Target, a bacterial acetyltransferase of the GNAT family: MQATTTDLTKIITLKLAMFEAAGVANLLADNAASIILDDYLKMYAEGTATHFIAREGDEIIAIAGAFIKNDLPYRYFKNPVYGFIGDVYTRPDCRRRGLATSLTHRVLDWFRGQGITEVRLLASKEAAPIYKELGFRYNDEMVLELNS

Starting design, a 63-residue minibinder: MSVLEEARDLVRRLREKYPDNGEVQRSGERDEKLIEAYADNPEIIQIILELYELWLKKKGLIP

Folding the sequences together gives this model.
């Protein structure tokens, strides 16, 4: 199901749980939830982001986010925007039910409806085989950390 | 008390109670601005209030 603004408390709570589970909560700013809310409210209003959610009763048990991005210096390319899949998280007690795959398909359909032709994501080692089966491939992007 | 007044009051009270807590001061400043930006939207104010309360509970600053 596609999320509305009234789902954002639970969506952001699950996003924060994802950071905790990945052991990277220390990367978050103080009360990052309010920053995330402000960003998501703006993106929802602009039509540049959405979420798809899975429910059991009143609980949201899985989420997948869709974000339309526009990076400089690619503005003068034929396809200056791309889709980004983020916020893919399933409650630990609800895993292995195909929810992440199902919600990812909903995200891809949403991107197609937006005219998006390129979609990117960051895959964990565990999720990479799922995305490769969907047709994702690694690109040539390289990363260098400075001062570490 | 309206949800707007409730949100304003909670953020103000926590900033006053913990004047030397950098996390409370930085987050409180952002949340006060956010509350005022959405002051006419009680549904958004409710979300702001709920997320702030969850953060405070996680930090042990409220029960």
């Amino acid at each position: 199901m596609q999320a509305t603004t009234t789902d954002l408390t639970k969506i952001i709570t699950l996003k924060l749980a994802m950071f905790e589970a990945a052991g990277v909560a220390n990367l978050l700013a103080d009360n990052a939830a309010s920053i995330i809310l402000d960003d998501y409210l703006k993106m929802y209003a602009e039509g540049t982001a959405t979420h798809f959610i899975a429910r059991e009763g009143d609980e949201i048990i899985a989420i997948a986010g869709a974000f339309i991005k526009n990076d400089l210096p690619y503005r003068y390319f034929k396809n200056p925007v791309y889709g980004f899949i983020g916020d893919v998280y399933t409650r630990p007690d609800c895993r292995r039910r195909g929810l992440a795959t199902s919600l990812t398909h909903r995200v891809l359909d949403w991107f197609r409806g937006q005219g998006i032709t390129e979609v990117r994501l960051l895959a964990s080692k565990e999720a990479a085989p799922i995305y490769k089966e969907l047709g994702f491939r690694y690109n040539d992007e390289m990363v260098l950390e400075l001062n570490s | 008390m309206s949800v707007l007044e409730e949100a304003r009051d909670l953020v103000r009270r926590l900033r006053e109670k913990y004047p030397d807590n950098g996390e409370v001061q930085r987050s409180g400043e952002r949340d006060e601005k956010l509350i005022e930006a959405y002051a006419d939207n009680p549904e958004i104010i409710q979300i702001i209030l709920e997320l702030y309360e969850l953060w405070l509970k996680k930090k042990g600053l409220i029960p």

The site is mostly helical. The target presents Thr5, Thr6 and Thr9, the hydrophobic Ile12, Ala33, Ile35, Leu37 and Leu41, and the acidic Glu20 and Asp38, along with a loop carrying Asp30 and Asn31. The binder meets this surface with its second and third helices.

All structures here, and every verdict on whether binding rises, falls or holds, come from computation, not measurement. Each variant is built on and compared with the template, the best design so far. Residues belong to the binder unless marked as the target's.

## Variant 1: position 44

What happens when Ile44, in helix 3, changes to Leu?

Result: Computed binding goes down sharply. Ile44 rests against target Leu41, whereas the Leu variant cannot be placed reliably on the target. The side chains are equal in size and both hydrophobic, which suggests that the position of the branch matters.

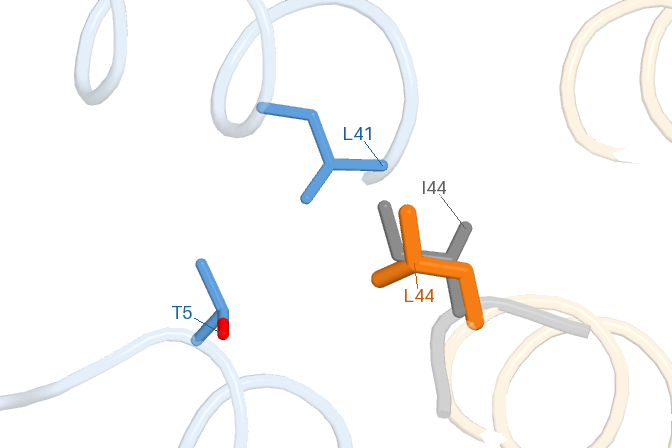
Ile44 to Leu, with the old side chain gray, the new one orange, and target Thr5 and Leu41 blue. These views use one predicted model apiece and draw its polar contacts as dashes; a bond that most other predictions lack is treated as absent in the text.

## Variant 2: positions 27 and 55

What does Ser27 to Ala do together with Trp55 to Tyr?

Result: Predicted binding is essentially unchanged, and the template stays. In helix 2, Ser27 lies against target Asn31, while Ala lies against target Asp30. In helix 3, Trp55 touches target Asn31, and Tyr reaches both loop residues. The substitutions could each be neutral, or they could cancel.

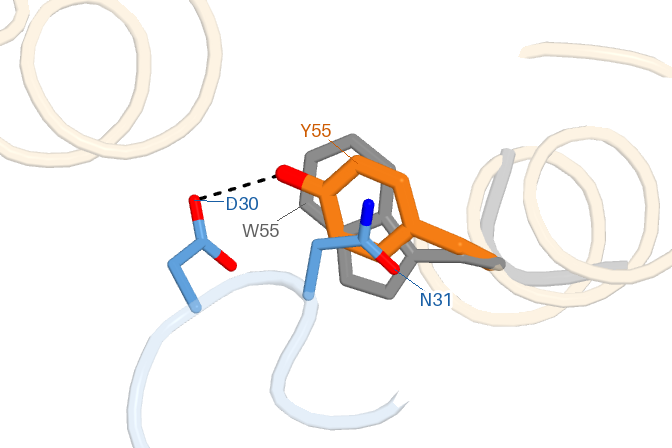
Trp55 to Tyr beside target Asp30 and Asn31.

## Variant 3: position 50

How does Glu50 to Tyr, in helix 3, fare?

Result: It brings a large predicted loss. Glu50 hydrogen-bonds to target Thr9. Tyr still touches that threonine but forms no bond, and Leu51 loses its contact with it too. A carboxylate probably suits this hydroxyl better than a bulky ring does, and a new hydrogen bond from Ser27 to target Asn31 does not compensate.

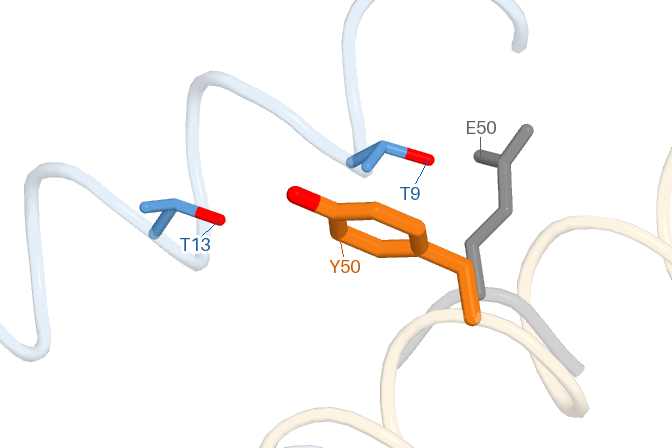
Glu50 to Tyr near target Thr9 and Thr13.

## Variant 4: position 27

What about Ser27 to Ala alone?

Result: The modelled interaction gets stronger, and Ala27 enters the template. Its contact again moves from target Asn31 to target Asp30. Ser made no hydrogen bond across the starting interface, so a methyl group that favors helix formation may serve better. By comparison with variant 2, Tyr55 appears to offset this gain in that setting.

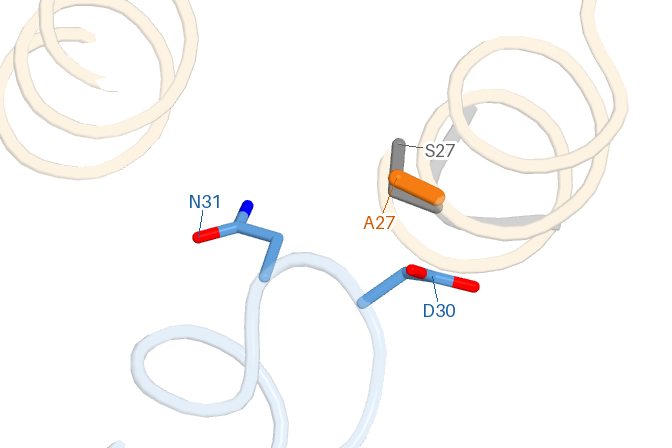
Ser27 to Ala beside target Asp30 and Asn31.

## Variant 5: positions 38, 43 and 48

What follows from combining Tyr38 to Met, Glu43 to Asp and Ile48 to Tyr?

Result: The set is predicted to destabilize the complex severely. In the template, Tyr38 of helix 2 hydrogen-bonds to target Asp38 and leans on target Leu41. In helix 3, Glu43 touches target Thr6 and Ile48 grazes target Leu37. The variant has no dependable bound model, and the loss cannot be traced to one substitution.

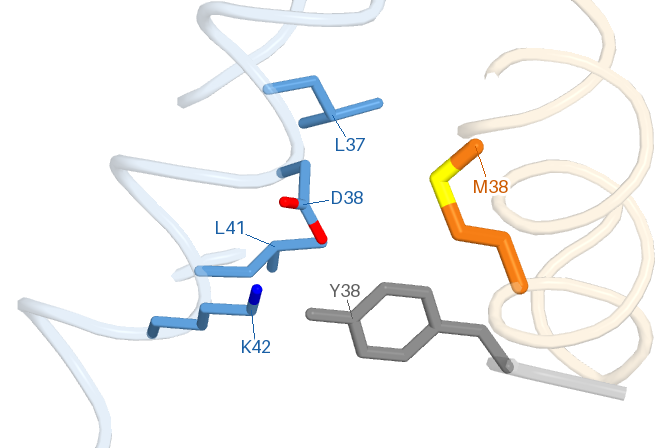
Tyr38 to Met with target Leu37, Asp38, Leu41 and Lys42.

## Variant 6: positions 34 and 52

How do Leu34 to Gln and Tyr52 to Leu act together?

Result: Computed binding falls steeply. Leu34 in helix 2 sits against target Ser34 and Asp38, while Tyr52 in helix 3 only skims target Asn31. With both replaced, the binder's placement becomes uncertain. Losing the leucine's packing is a plausible cause, but Tyr52 could matter too.

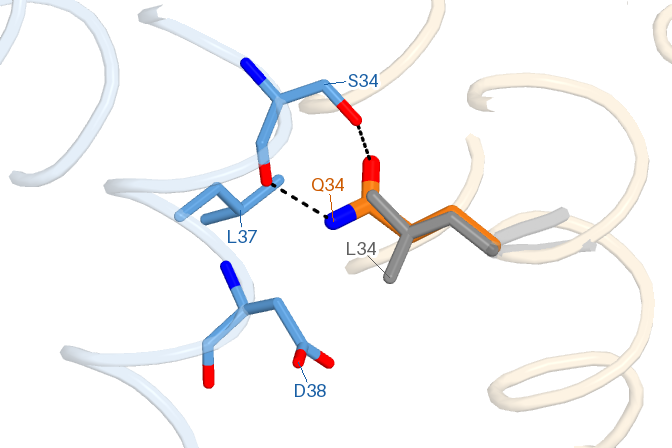
Leu34 to Gln with target Ser34, Leu37 and Asp38.

## Variant 7: position 22

What is the effect of Gly22 to Pro, in helix 2?

Result: This substitution is expected to hurt. Neither residue keeps a steady contact with the target, so the interface offers no explanation. Proline restricts the backbone far more than glycine, which might alter how the helix sits.

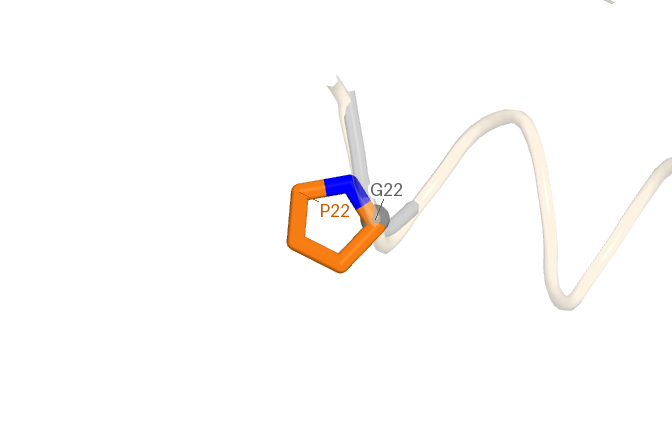
Gly22 to Pro, with no target residue close enough to draw.

## Variant 8: position 58

How does the complex respond to Lys58 to Arg, in helix 3?

Result: The modelled interaction gets weaker. Lys58 forms a salt bridge with target Glu20, but Arg here only brushes target Leu16 and Glu20. Although the positive charge remains, the pairing is gone, which likely outweighs a new hydrogen bond from Arg30 to target Ser34.

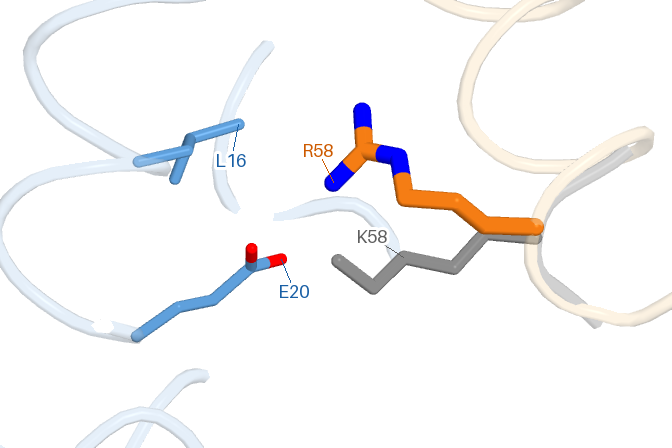
Lys58 to Arg near target Leu16 and Glu20.

## Variant 9: positions 47 and 55

What comes of pairing Ile47 to Tyr with Trp55 to Tyr?

Result: The predicted loss is large. Ile47, in helix 3, nestles against target Thr5 and Leu37, and Tyr47 gives up both for target Thr9. Tyr55 keeps target Asn31 but lacks this template's Trp contact with target Asp30. A ring may be too bulky at position 47, though that substitution is not isolated.

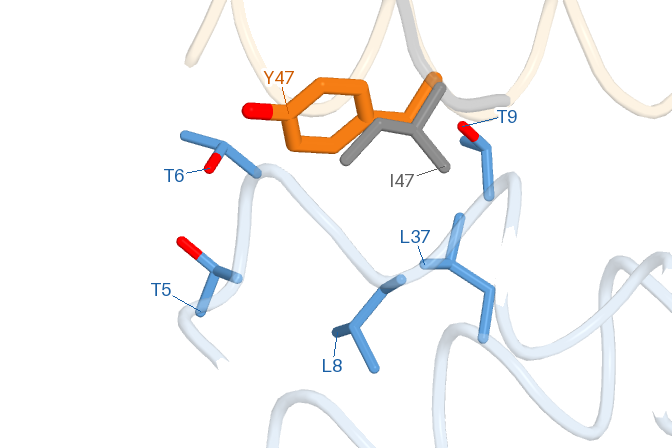
Ile47 to Tyr among target Thr5, Thr6, Leu8, Thr9 and Leu37.

## Variant 10: positions 31 and 47

What do Asp31 to Gln and Ile47 to Gln do jointly?

Result: They are expected to hurt badly. In helix 2, Asp31's hydrogen bond to target Asn31 gives way to faint contact. Gln47 hydrogen-bonds to target Thr9 and the backbone of target Thr5, but leaves target Leu37. Glu50 also loses its bond to target Thr9, Leu51 parts from target Ile12, and Ala27 from target Asp30. The new polar bonds seem a poor exchange, though either substitution could be responsible.

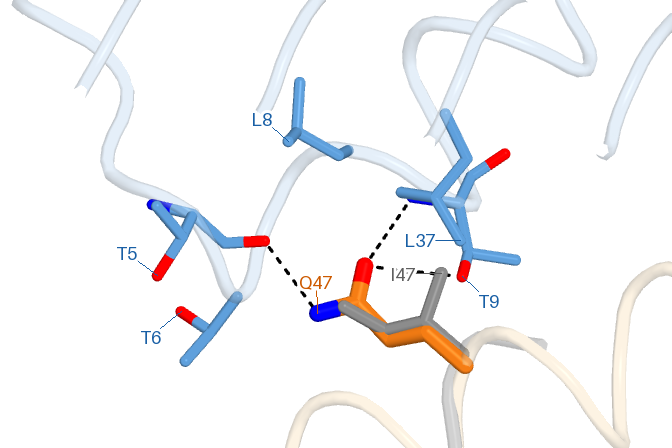
Ile47 to Gln among target Thr5, Thr6, Leu8, Thr9 and Leu37.

## Variant 11: positions 6, 37 and 55

How does the design fare with Glu6 to Arg, Ala37 to Lys and Trp55 to Tyr?

Result: Computed binding goes up, and all three join the template. Ala37 in helix 2 had no steady partner, whereas Lys forms a salt bridge with target Asp38. Tyr55 keeps the loop packing and adds a hydrogen bond to target Asp30, which loses its contact with Glu23 and its salt bridge with Arg26. Position 6, in helix 1, stays off the interface. The new bonds plausibly contribute, but their shares are unknown.

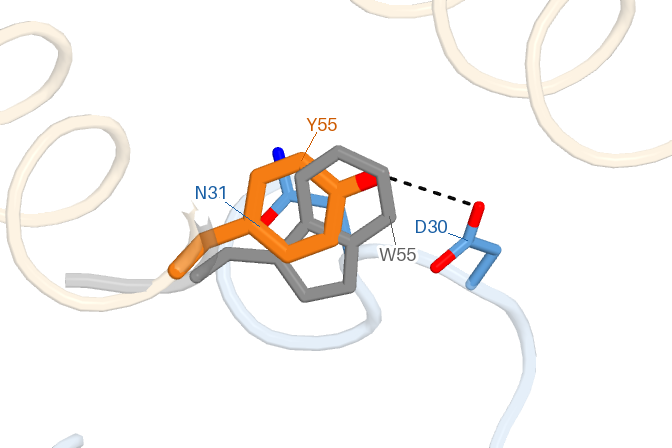
Trp55 to Tyr with target Asp30 and Asn31.

## Variant 12: positions 22 and 56

What happens when Gly22 to Pro accompanies Leu56 to Ala?

Result: The pair is predicted to stabilize the complex, and both are carried forward. Neither position steadily touches the target before or after, and Glu23 regaining contact with the like-charged target Asp30 explains little. Pro22 alone gave a predicted loss earlier, so the difference may come from Ala56 in helix 3, the combination or the changed template.

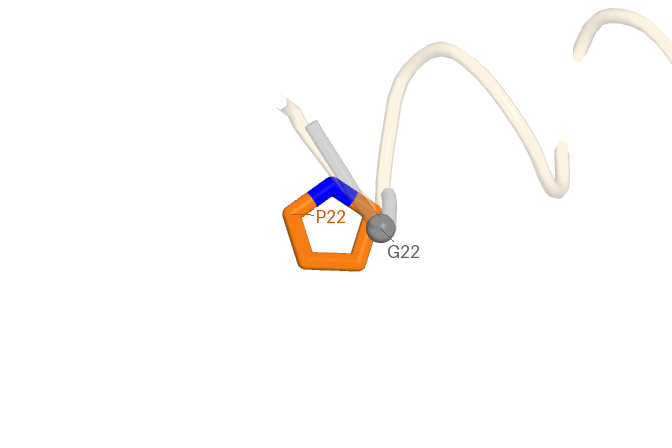
Gly22 to Pro, with no target residue within drawing range.

## Variant 13: positions 30, 50 and 58

What is the combined effect of Arg30 to Gln, Glu50 to Lys and Lys58 to Arg?

Result: The modelled interaction gets much weaker. Gln30, in helix 2, preserves Arg's backbone hydrogen bond to target Asp30 and contact with target Ile35, and adds bonds to target Asn31 and Ser34. However, Lys50 makes no hydrogen bond to target Thr9, and Arg58 no salt bridge to target Glu20. Ala27 and Tyr55 also leave target Asp30 as Arg26 pairs with it. The helix 3 substitutions look the likelier causes, but they are not separated here.

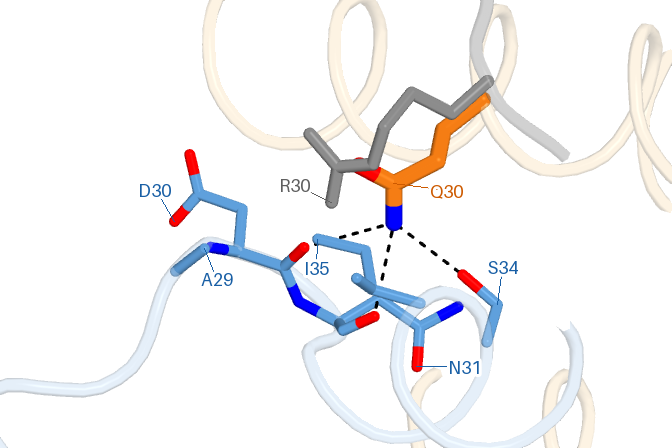
Arg30 to Gln with target Ala29, Asp30, Asn31, Ser34 and Ile35.

## Variant 14: position 55

What does Tyr55 to Val do?

Result: A large predicted loss follows. Tyr55 covers target Asp30 and Asn31 and hydrogen-bonds to the former, while the Val variant settles into no reliable bound arrangement. Valine has no hydroxyl and is probably too short to span the gap to the loop.

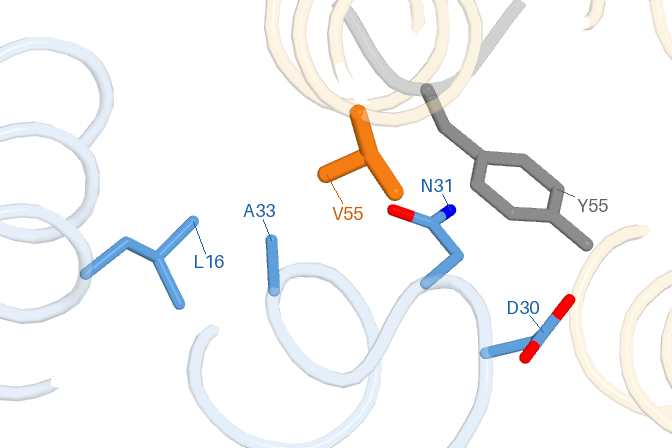
Tyr55 to Val, laid onto the earlier design's pose, with target Leu16, Asp30, Asn31 and Ala33.

## Variant 15: positions 47 and 58

How do Ile47 to Ser and Lys58 to Arg fare together?

Result: Computed binding drops a long way. Ser47 still touches target Leu37 and hydrogen-bonds to target Thr9, but loses target Thr5. Glu50's bond to target Thr9 disappears, and Tyr55 leaves target Asp30 as Arg26 pairs with it. Arg58 keeps the salt bridge to target Glu20 this time, which points tentatively to the smaller, polar residue at position 47.

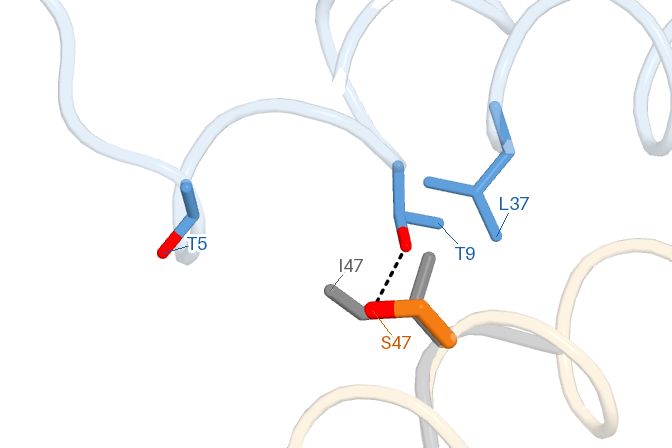
Ile47 to Ser near target Thr5, Thr9 and Leu37.

## Variant 16: position 34

What follows from Leu34 to Lys?

Result: It is predicted to destabilize the complex. Lys retains the leucine's contacts, adding a hydrogen bond to target Ser34 and a salt bridge to target Asp38. Yet Lys37 and Tyr38 both lose their bonds to that aspartate. The new lysine seems to compete for a carboxylate that already has partners.

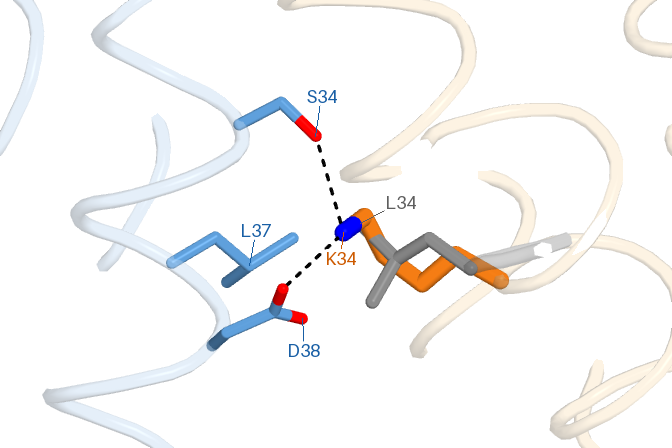
Leu34 to Lys beside target Ser34, Leu37 and Asp38.

## Variant 17: position 55

What happens with Tyr55 to Trp, restoring the starting residue?

Result: The modelled interaction weakens greatly. Trp touches target Asn31 but neither contacts nor hydrogen-bonds to target Asp30. That aspartate also loses Ala27's packing and a salt bridge from Lys59, while gaining one from Arg26. The Tyr hydroxyl may anchor the loop in this template. It made no such bond in variants 2 and 9, so its value appears to depend on the surrounding sequence.

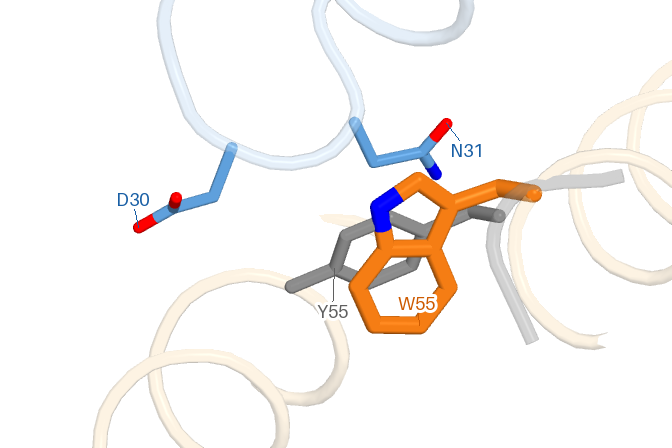
Tyr55 to Trp beside target Asp30 and Asn31.

## Variant 18: position 44

How does the complex respond to Ile44 to Gln?

Result: The substitution is expected to hurt severely. Gln still touches target Leu41, but Ile47 loses target Thr5, and Tyr55 leaves target Asp30 as Arg26 pairs with it. Since Leu also gave a large predicted loss, polarity is unlikely to be the whole reason. Isoleucine's shape may help seat helix 3.

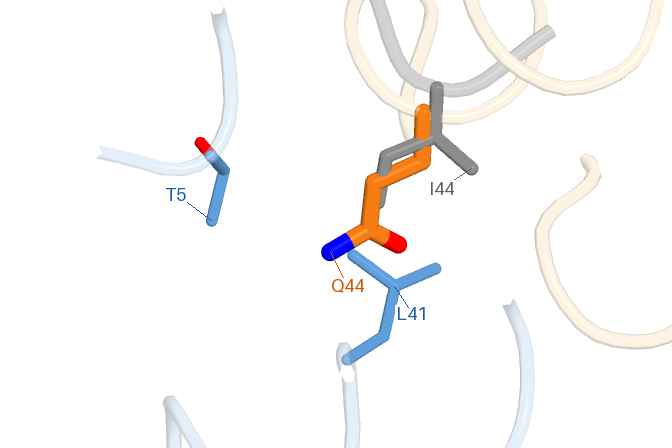
Ile44 to Gln near target Thr5 and Leu41.

## The final design

The best design is variant 12, with a large predicted gain over the start. It carries Glu6 to Arg, Gly22 to Pro, Ser27 to Ala, Ala37 to Lys, Trp55 to Tyr and Leu56 to Ala.

Final sequence: MSVLERARDLVRRLREKYPDNPEVQRAGERDEKLIEKYADNPEIIQIILELYELYAKKKGLIP

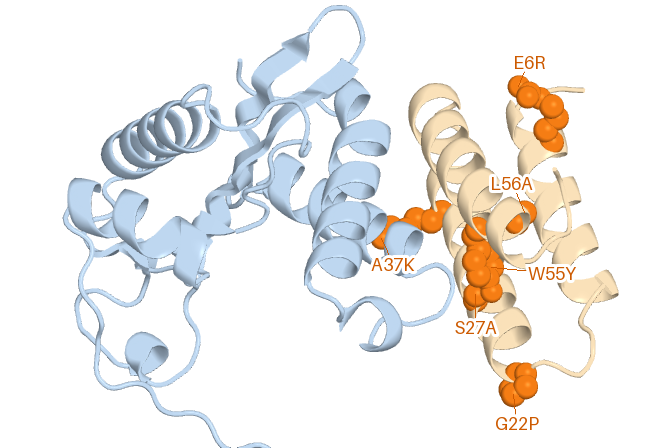
The whole final complex, with the target pale blue, the binder pale orange and side chains that differ from the start as orange spheres.

## What does this target want from a binder?

The predictions favor closely fitted aliphatic side chains along helix 3: Ile44 on target Leu41, Ile47 on target Thr5 and Leu37, and Leu51, never varied, on target Thr9, Ile12, Ala33 and Leu37. Alongside them, they favor Glu50 bonding to target Thr9 and Lys58 pairing with target Glu20.

At the target's loop, the preferred model has a small Ala27, hydrogen bonds from Arg30 and Asp31, and both Tyr55 and Lys59 bonding to target Asp30. Target Asp38 is served by Lys37 and Tyr38, with a nonpolar Leu34 beside them.

The predictions argue against Leu or Gln at 44, Tyr at 50, a competing Lys at 34, Arg at 58 and, in the final background, Val or Trp at 55. Aromatic or polar residues at 47 also look unfavorable, though they appear only alongside other substitutions. An added hydrogen bond or salt bridge often accompanies a predicted loss here, so each should be weighed against the contacts it displaces.